Side-chain replacements in a minibinder against an MmcQ/YjbR family protein

A leucine on a β-strand, just past a loop bearing lysine and glutamine, marked the binding site on the MmcQ/YjbR family DNA-binding protein of Nocardioides campestrisoli. All structures and binding effects described here were predicted by computation, not measured.

Target sequence: MASIEDVRPLGSELERSYEVYVRGRLKFRVKQLVYTAFSLDETVMGFAFPREERAALVAGEPHKFHLPPTSDMRFHWVHADLAALDPGEARELVVDAWRMVVPKKLARAYDLSHPLGPG

Starting 67-residue minibinder: MEFESVSDVIDFLFDNYSDEELDEIFDKFVEIVEYGSLSEEEIRELFEKYPDAFRILYKFRGAWRIR

This is the structural model for those sequences.
Amino acid sequence: MASIEDVRPLGSELERSYEVYVRGRLKFRVKQLVYTAFSLDETVMGFAFPREERAALVAGEPHKFHLPPTSDMRFHWVHADLAALDPGEARELVVDAWRMVVPKKLARAYDLSHPLGPG
Amino acid sequence: MEFESVSDVIDFLFDNYSDEELDEIFDKFVEIVEYGSLSEEEIRELFEKYPDAFRILYKFRGAWRIR
Repeated sequence: MASIEDVRPLGSELERSYEVYVRGRLKFRVKQLVYTAFSLDETVMGFAFPREERAALVAGEPHKFHLPPTSDMRFHWVHADLAALDPGEARELVVDAWRMVVPKKLARAYDLSHPLGPG
Repeated sequence: MEFESVSDVIDFLFDNYSDEELDEIFDKFVEIVEYGSLSEEEIRELFEKYPDAFRILYKFRGAWRIR
């Protein structure tokens, strides 16, 4: 359903956000903080998400969400299969991840200008 | 100082430092926690230059993905 193309515009359109490639993998950053990253084949989206809530997310919708690799378990981070998501759902996850790495004032300004969420 | 959440730390950093200072702070933080590439003297100098920033980033070092 969703692909990387459904979320990629957000990586440069969200305030203070930019794209970078690291070893062929696309990432979205604010400063040095990575809030979204993609697998090499671009089918898996990793994104910032509270690690205390991660197990429940995966258990609730295991066809969409997966625990990250062991090396990433220490981060507030989780994985999704993009094809299992609706495009709007995928965009909302990216914006939520971005909210975790920007000031609350900036996140609030975004919400006020996007009352129906990301387009 | 005490923070309740990751977003409070983000607010503090962006409220108290310029973009140029934040670039240095985050770049050096990555060097400290991921690469171990700085000497004890270099680390001490950074903590003296930006004491509040490095103390709070180190306390919350597991909160953010930096690689």

The binder's first helix lay against target residues Val101 to Lys104, and its second against target Lys31, Gln32 and that leucine, Leu33. Its C-terminal tail paired with the backbone of target Val34. Each variant was made from, and compared with, the current lead, initially this starting design.

Ile10→Trp/Phe14→Gln/Arg65→Ile/Arg67→His was computed to be strongly unfavorable. Binder Ile10 and Phe14 had packed around target Pro103, and both arginines had formed salt bridges with target Asp72. The variant could not be placed reliably, so the cost of each replacement was unknown.

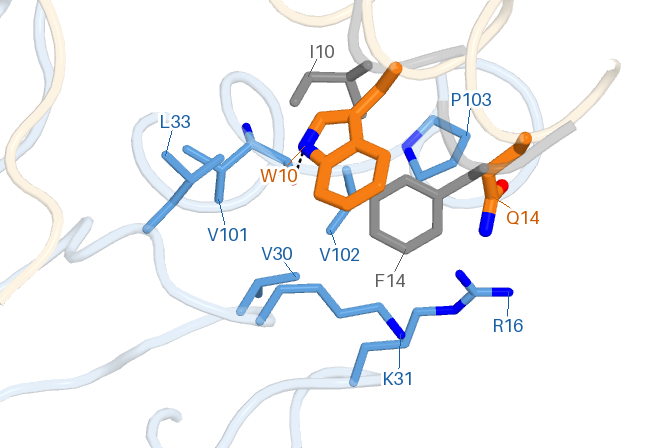
Ile10→Trp/Phe14→Gln near target Arg16, Val101 and Pro103, with old side chains gray, new ones orange and target residues blue. Only one of the repeated predictions is pictured each time, with dashes for its possible hydrogen bonds; only those that persist from model to model count as bonds in the text.

Phe14→Asp/Asp19→Trp/Phe26→Asn/Arg67→Trp was also computed to be highly unfavorable, with no dependable binding geometry. It removed two aromatic rings from the interface, along with the side chains that paired with target Arg16, Lys31 and Asp72.

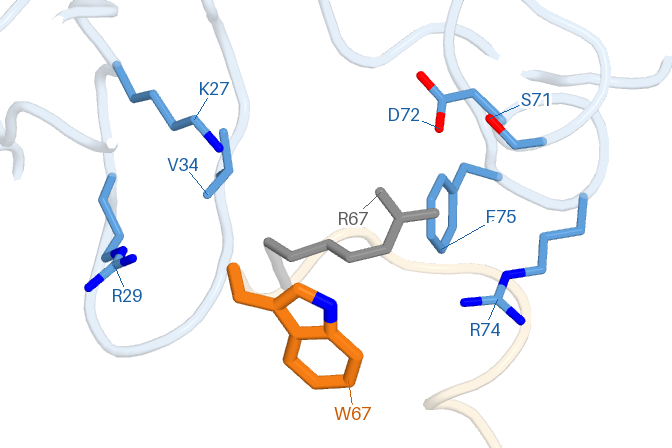
Arg67→Trp beside target Lys27, Asp72, Arg74 and Phe75.

Gly62→Asp was computed to be favorable and became the current lead. This fourth-helix position kept its backbone hydrogen bond to target Arg51, while the new side chain rested against target Arg74 and formed a salt bridge with it. A carboxylate plausibly suited a spot flanked by arginines.

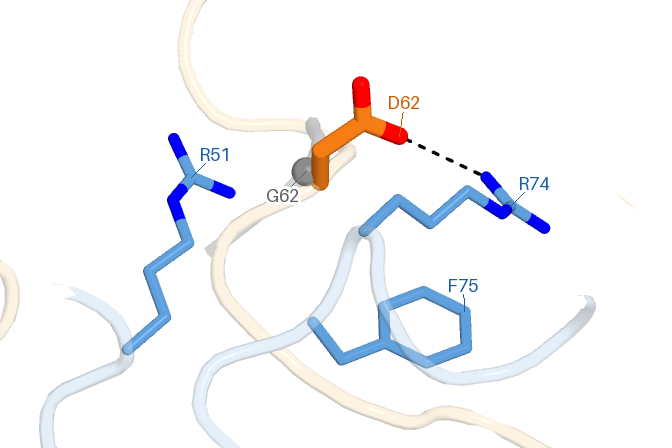
Gly62→Asp with target Arg51, Arg74 and Phe75.

Reversing that charge with Asp62→Lys was computed to be unfavorable. The lysine only grazed target Arg51, Arg74 and Phe75, consistent with repulsion by the arginines, and binder Ala63 lost a backbone hydrogen bond with target His76.

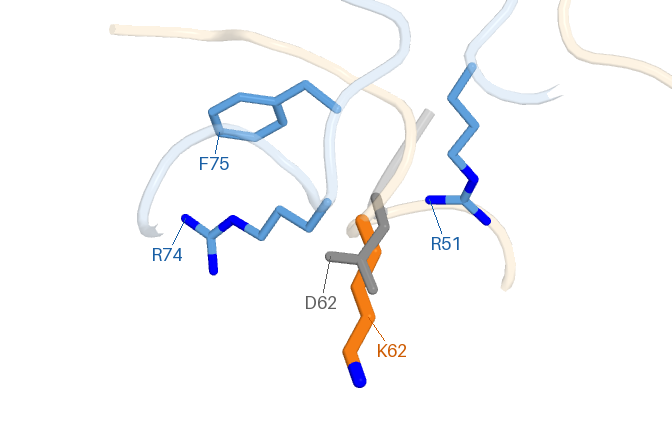
Asp62→Lys with target Arg51, Arg74 and Phe75.

Phe14→Tyr/Asp19→Ala/Phe26→Ser/Arg65→Ile was computed to be markedly unfavorable, and no credible complex emerged. Binder Phe26 had covered target Lys31, Gln32 and Leu33, a surface probably too broad for serine, and alanine could not reproduce the salt bridges of binder Asp19. Any of the four changes might have contributed.

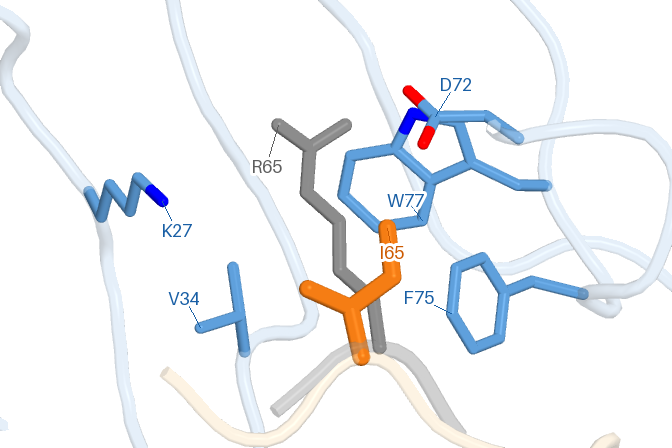
Arg65→Ile near target Val34, Asp72, Phe75 and Trp77.

Tyr35→Asp/Trp64→Phe was computed to be roughly neutral and was not retained. Binder position 35, in the second helix, made no lasting target contact in either form. In the tail, phenylalanine lay against target Leu33 as tryptophan had, suggesting that the smaller ring sufficed.

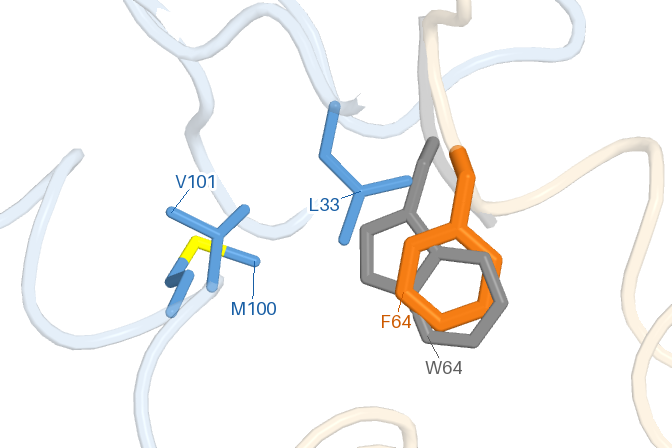
Trp64→Phe beside target Leu33, Met100 and Val101.

On its own, Phe14→Glu was computed to be strongly unfavorable. The ring had packed against target Arg16 and Pro103, and glutamate kept the proline contact while forming a salt bridge with the arginine. However, binder Asp19 lost its bridges to target Arg16 and Lys31, and binder Asp11 its bridge to target Lys104. The new charge appeared to disrupt more than it added.

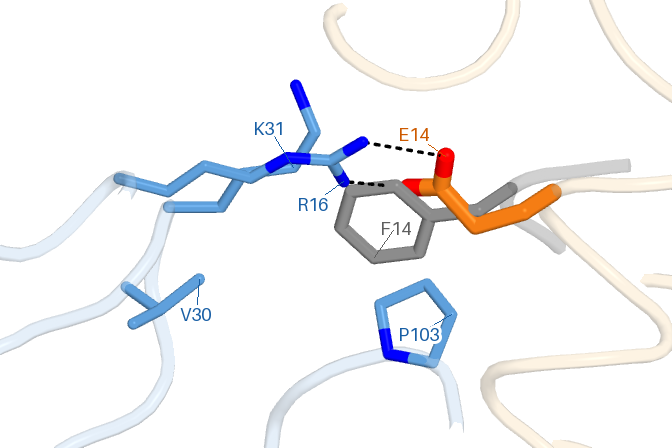
Phe14→Glu near target Arg16, Lys31 and Pro103.

Glu34→Val/Trp64→Phe/Arg65→Leu/Arg67→Gln was computed to be about neutral, leaving the current lead in place. Salt bridges to target Asp72 and Arg74 disappeared, but leucine preserved the backbone pairing with target Val34 and the packing against target Phe75 and Trp77. Binder Ser7 also gained a hydrogen bond to target Lys104. The lost bridges thus seemed dispensable in this combination.

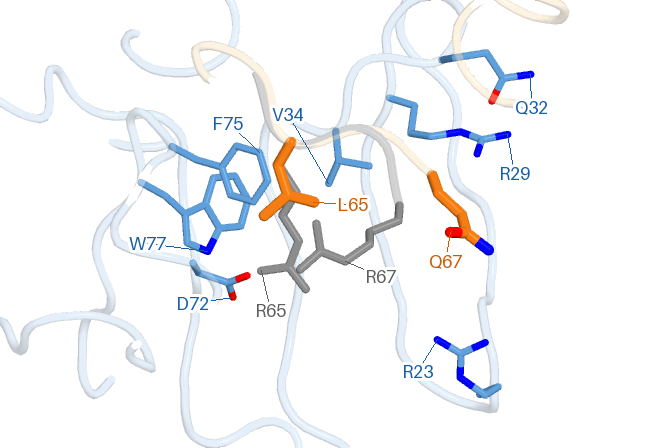
Arg65→Leu/Arg67→Gln with target Val34, Asp72, Phe75 and Trp77.

Phe14→Gly was computed to be unfavorable. Without a side chain, the position lost steady contact with the target, and the bridges from binder Asp11 to target Lys104 and from binder Asp19 to target Arg16 broke again. Together with the glutamate result, this suggested that the ring helped hold neighboring charge pairs in register.

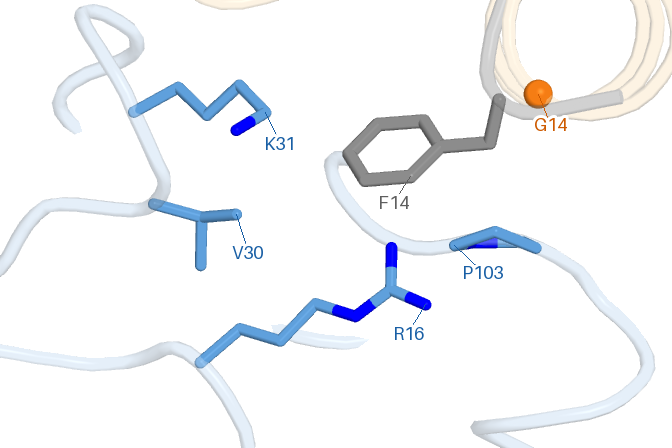
Phe14→Gly near target Arg16, Lys31 and Pro103.

The combination Glu34→Pro/Arg65→Tyr/Ile66→Leu/Arg67→Gln was computed to be unfavorable. Tyrosine maintained the packing against target Phe75 and Trp77, and leucine settled against target Leu33, but the bridges to target Asp72 and Arg74 were lost. Since that loss had been tolerated earlier, strain from proline in the second helix or the broken hydrogen bond between binder Asp62 and target Arg51 may have mattered more.

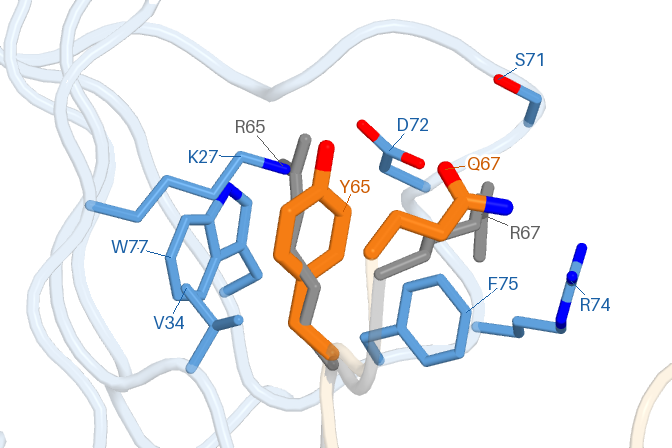
Arg65→Tyr/Arg67→Gln with target Lys27, Asp72, Phe75 and Trp77.

Phe26→Asn/Arg67→Ser was computed to be highly unfavorable and left the binder's position uncertain. Binder Arg67, which paired with target Asp72, had already been replaced in a neutral variant. Removal of the ring covering target Lys31 to Leu33 was therefore the likelier cause, although it was not isolated.

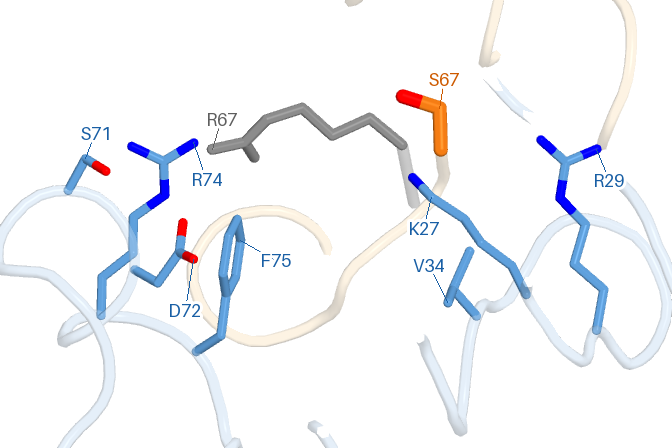
Arg67→Ser beside target Lys27, Asp72 and Arg74.

Trp64→Phe/Ile66→Val was computed to be favorable, and both replacements joined Asp62 in the current lead. Phenylalanine still packed against target Leu33, while valine, like isoleucine, only brushed target Gln32 to Val34. Backbone hydrogen bonds to target Arg51 and His76 were lost, though binder Arg65 no longer sat near the like-charged target Lys27. The contacts did not clearly explain the gain.

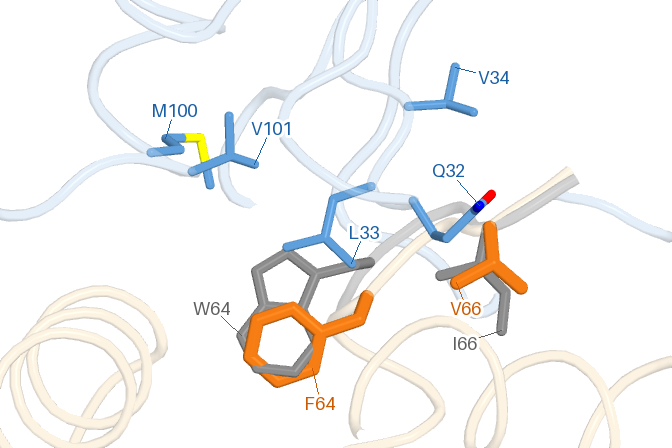
Trp64→Phe/Ile66→Val near target Gln32, Leu33 and Val34.

Asp8→Glu/Asp23→Tyr/Val30→Gln/Ala63→Leu was computed to be strongly unfavorable, and the complex could not be modelled with confidence. Tyrosine removed a negative partner of target Lys31, and leucine may have crowded target His76. Neither effect could be separated from the changes facing target Lys104 and Gln32.

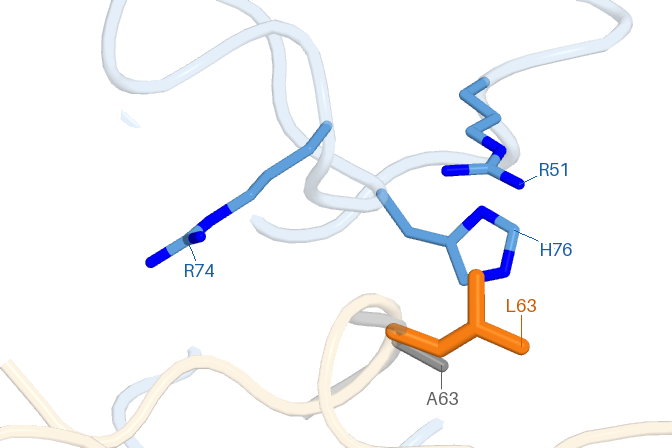
Ala63→Leu with target Arg51, Arg74 and His76.

Asp11→Met/Phe26→Val/Phe64→Asn/Arg65→Phe was likewise computed to be very unfavorable, without a trustworthy placement. It removed both rings that had rested on target Leu33, as well as charged partners of target Lys104 and Asp72, probably weakening several patches at once.

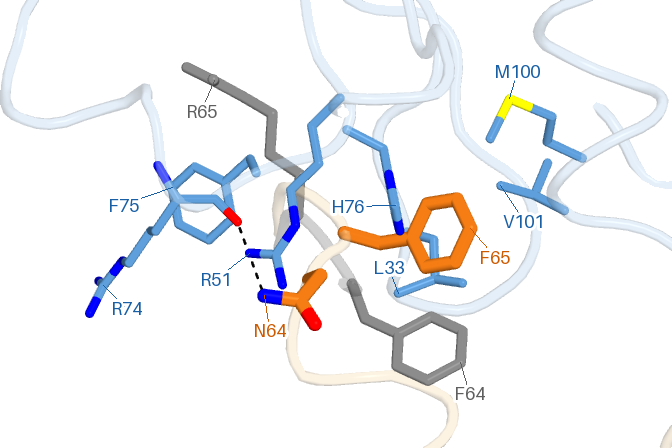
Phe64→Asn/Arg65→Phe near target Leu33, Phe75 and Met100.

Asp11→Tyr/Arg65→Leu was computed to be markedly unfavorable and gave no well-defined complex. Binder Asp11 had engaged both the backbone and the charged side chain of target Lys104, a double role well suited to a short carboxylate. Because Arg65→Leu had appeared in a neutral variant, the tyrosine was the more probable cause.

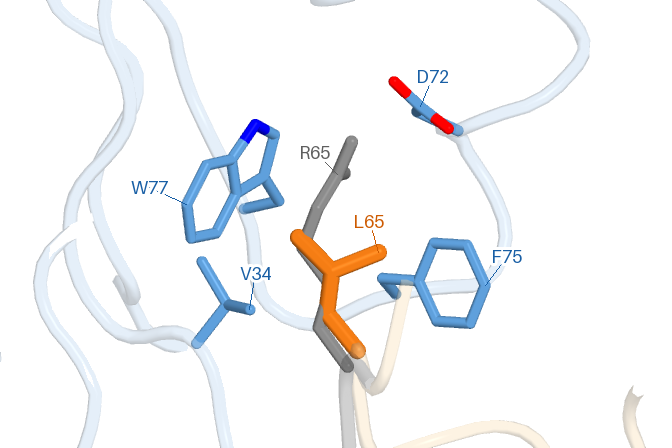
Arg65→Leu beside target Val34, Asp72, Phe75 and Trp77.

Val6→Pro/Ser7→Gln/Asp27→Asn/Ile56→Ala was computed to be strongly favorable and became the current lead. Where serine had scarcely reached target Lys104, the longer glutamine packed against it and hydrogen-bonded to the backbone of target Val102. Asparagine kept the hydrogen bond to target Gln32, while the proline and alanine made no persistent target contact. Elsewhere, binder Asp62 gained a salt bridge with target Arg51 and a backbone hydrogen bond with target His76, against which binder Ala63 now packed. The binder appeared to have seated more closely there, but no single replacement could be credited.

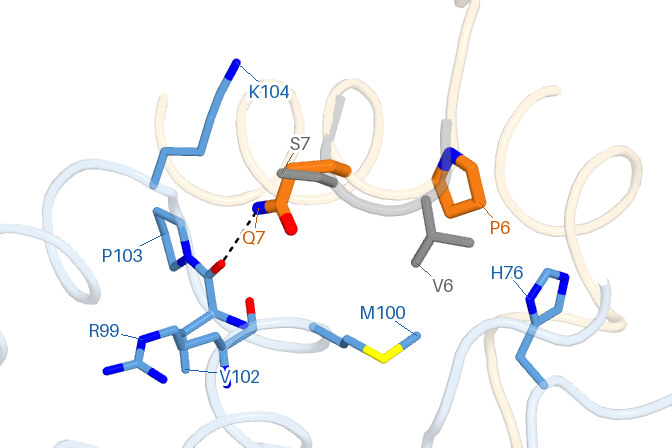
Val6→Pro/Ser7→Gln near target Met100, Val102 and Lys104.

Asp19→Pro/Leu22→Ala/Asp23→Tyr/Val66→Lys was computed to be highly unfavorable, with no reliable bound arrangement. Binder Asp19, Leu22 and Asp23 had surrounded target Lys31, the acids pairing with its charge and the leucine packing against it. Dismantling that cluster offered a plausible explanation.

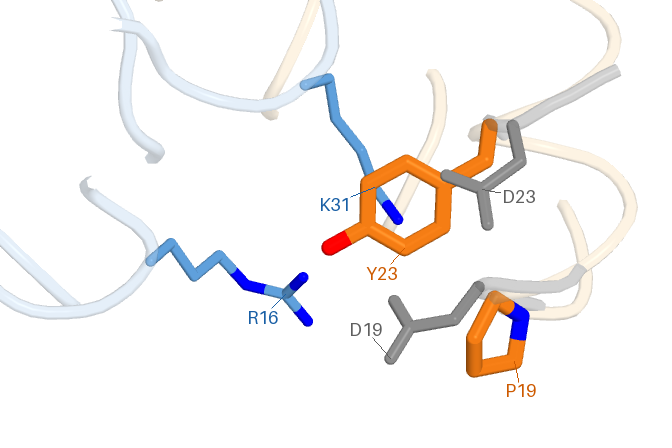
Asp19→Pro/Asp23→Tyr near target Arg16 and Lys31, with the variant superimposed on the earlier design's pose.

Leu22→His/Arg65→Glu was computed to be strongly unfavorable. Histidine still packed against target Lys31, although binder Phe26 no longer did. Glutamate kept the backbone pairing with target Val34, but lost contact with target Trp77 and set a negative charge beside target Asp72. Repulsion and a disturbed second helix could both have contributed.

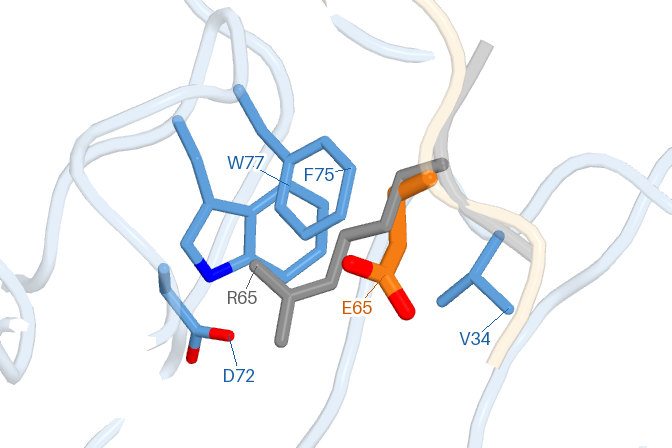
Arg65→Glu with target Val34, Asp72, Phe75 and Trp77.

The single replacement Arg65→His was computed to be unfavorable. Histidine retained the packing against target Phe75 and Trp77, but offered target Asp72 a hydrogen bond in place of a salt bridge. Binder Asp62 also lost its bridge to target Arg51 and its backbone bond with target His76, so the cost may have been partly indirect.

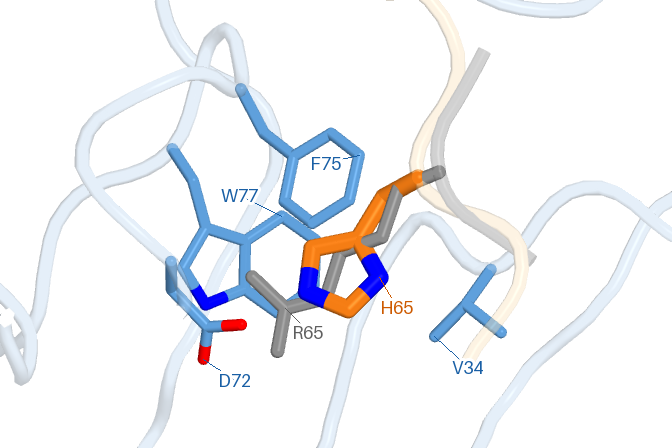
Arg65→His with target Val34, Asp72, Phe75 and Trp77.

The best design overall carried Val6→Pro/Ser7→Gln/Asp27→Asn/Ile56→Ala/Gly62→Asp/Trp64→Phe/Ile66→Val. It was computed to be far more favorable than the start, with a confidently predicted interface.

Final sequence: MEFESPQDVIDFLFDNYSDEELDEIFNKFVEIVEYGSLSEEEIRELFEKYPDAFRALYKFRDAFRVR

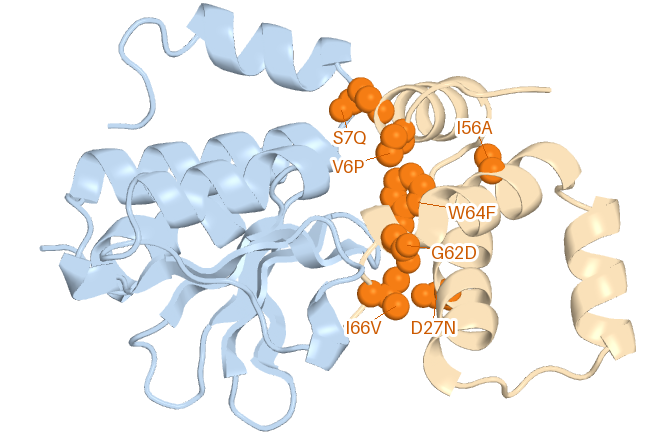
The whole final complex, with the target pale blue, the binder pale orange and side chains that differ from the start as orange spheres.

Overall, the predictions favored hydrophobic packing bordered by acids facing the target's basic residues. On the binder's first two helices, this meant Ile10 and an aromatic Phe14 against target Pro103, Phe26 over target Lys31 to Leu33, Asp11 at target Lys104, and Asp19, Leu22 and Asp23 around target Lys31. A glutamine at binder position 7, reaching the target backbone, belonged to the most favorable set of replacements. Toward the binder's C-terminus, the predictions favored aspartate at position 62 for target Arg51 and Arg74, an aromatic ring at 64 for target Leu33, and arginine at 65 for target Asp72, Phe75 and Trp77, although leucine was tolerated there in one combination. Only binder positions 14, 62 and 65 were tested singly. The predictions argued against glutamate or glycine at 14, lysine at 62 and histidine at 65 and, less directly, against an acid at 65, small side chains at 26 and removal of the acids facing target Lys31 and Lys104.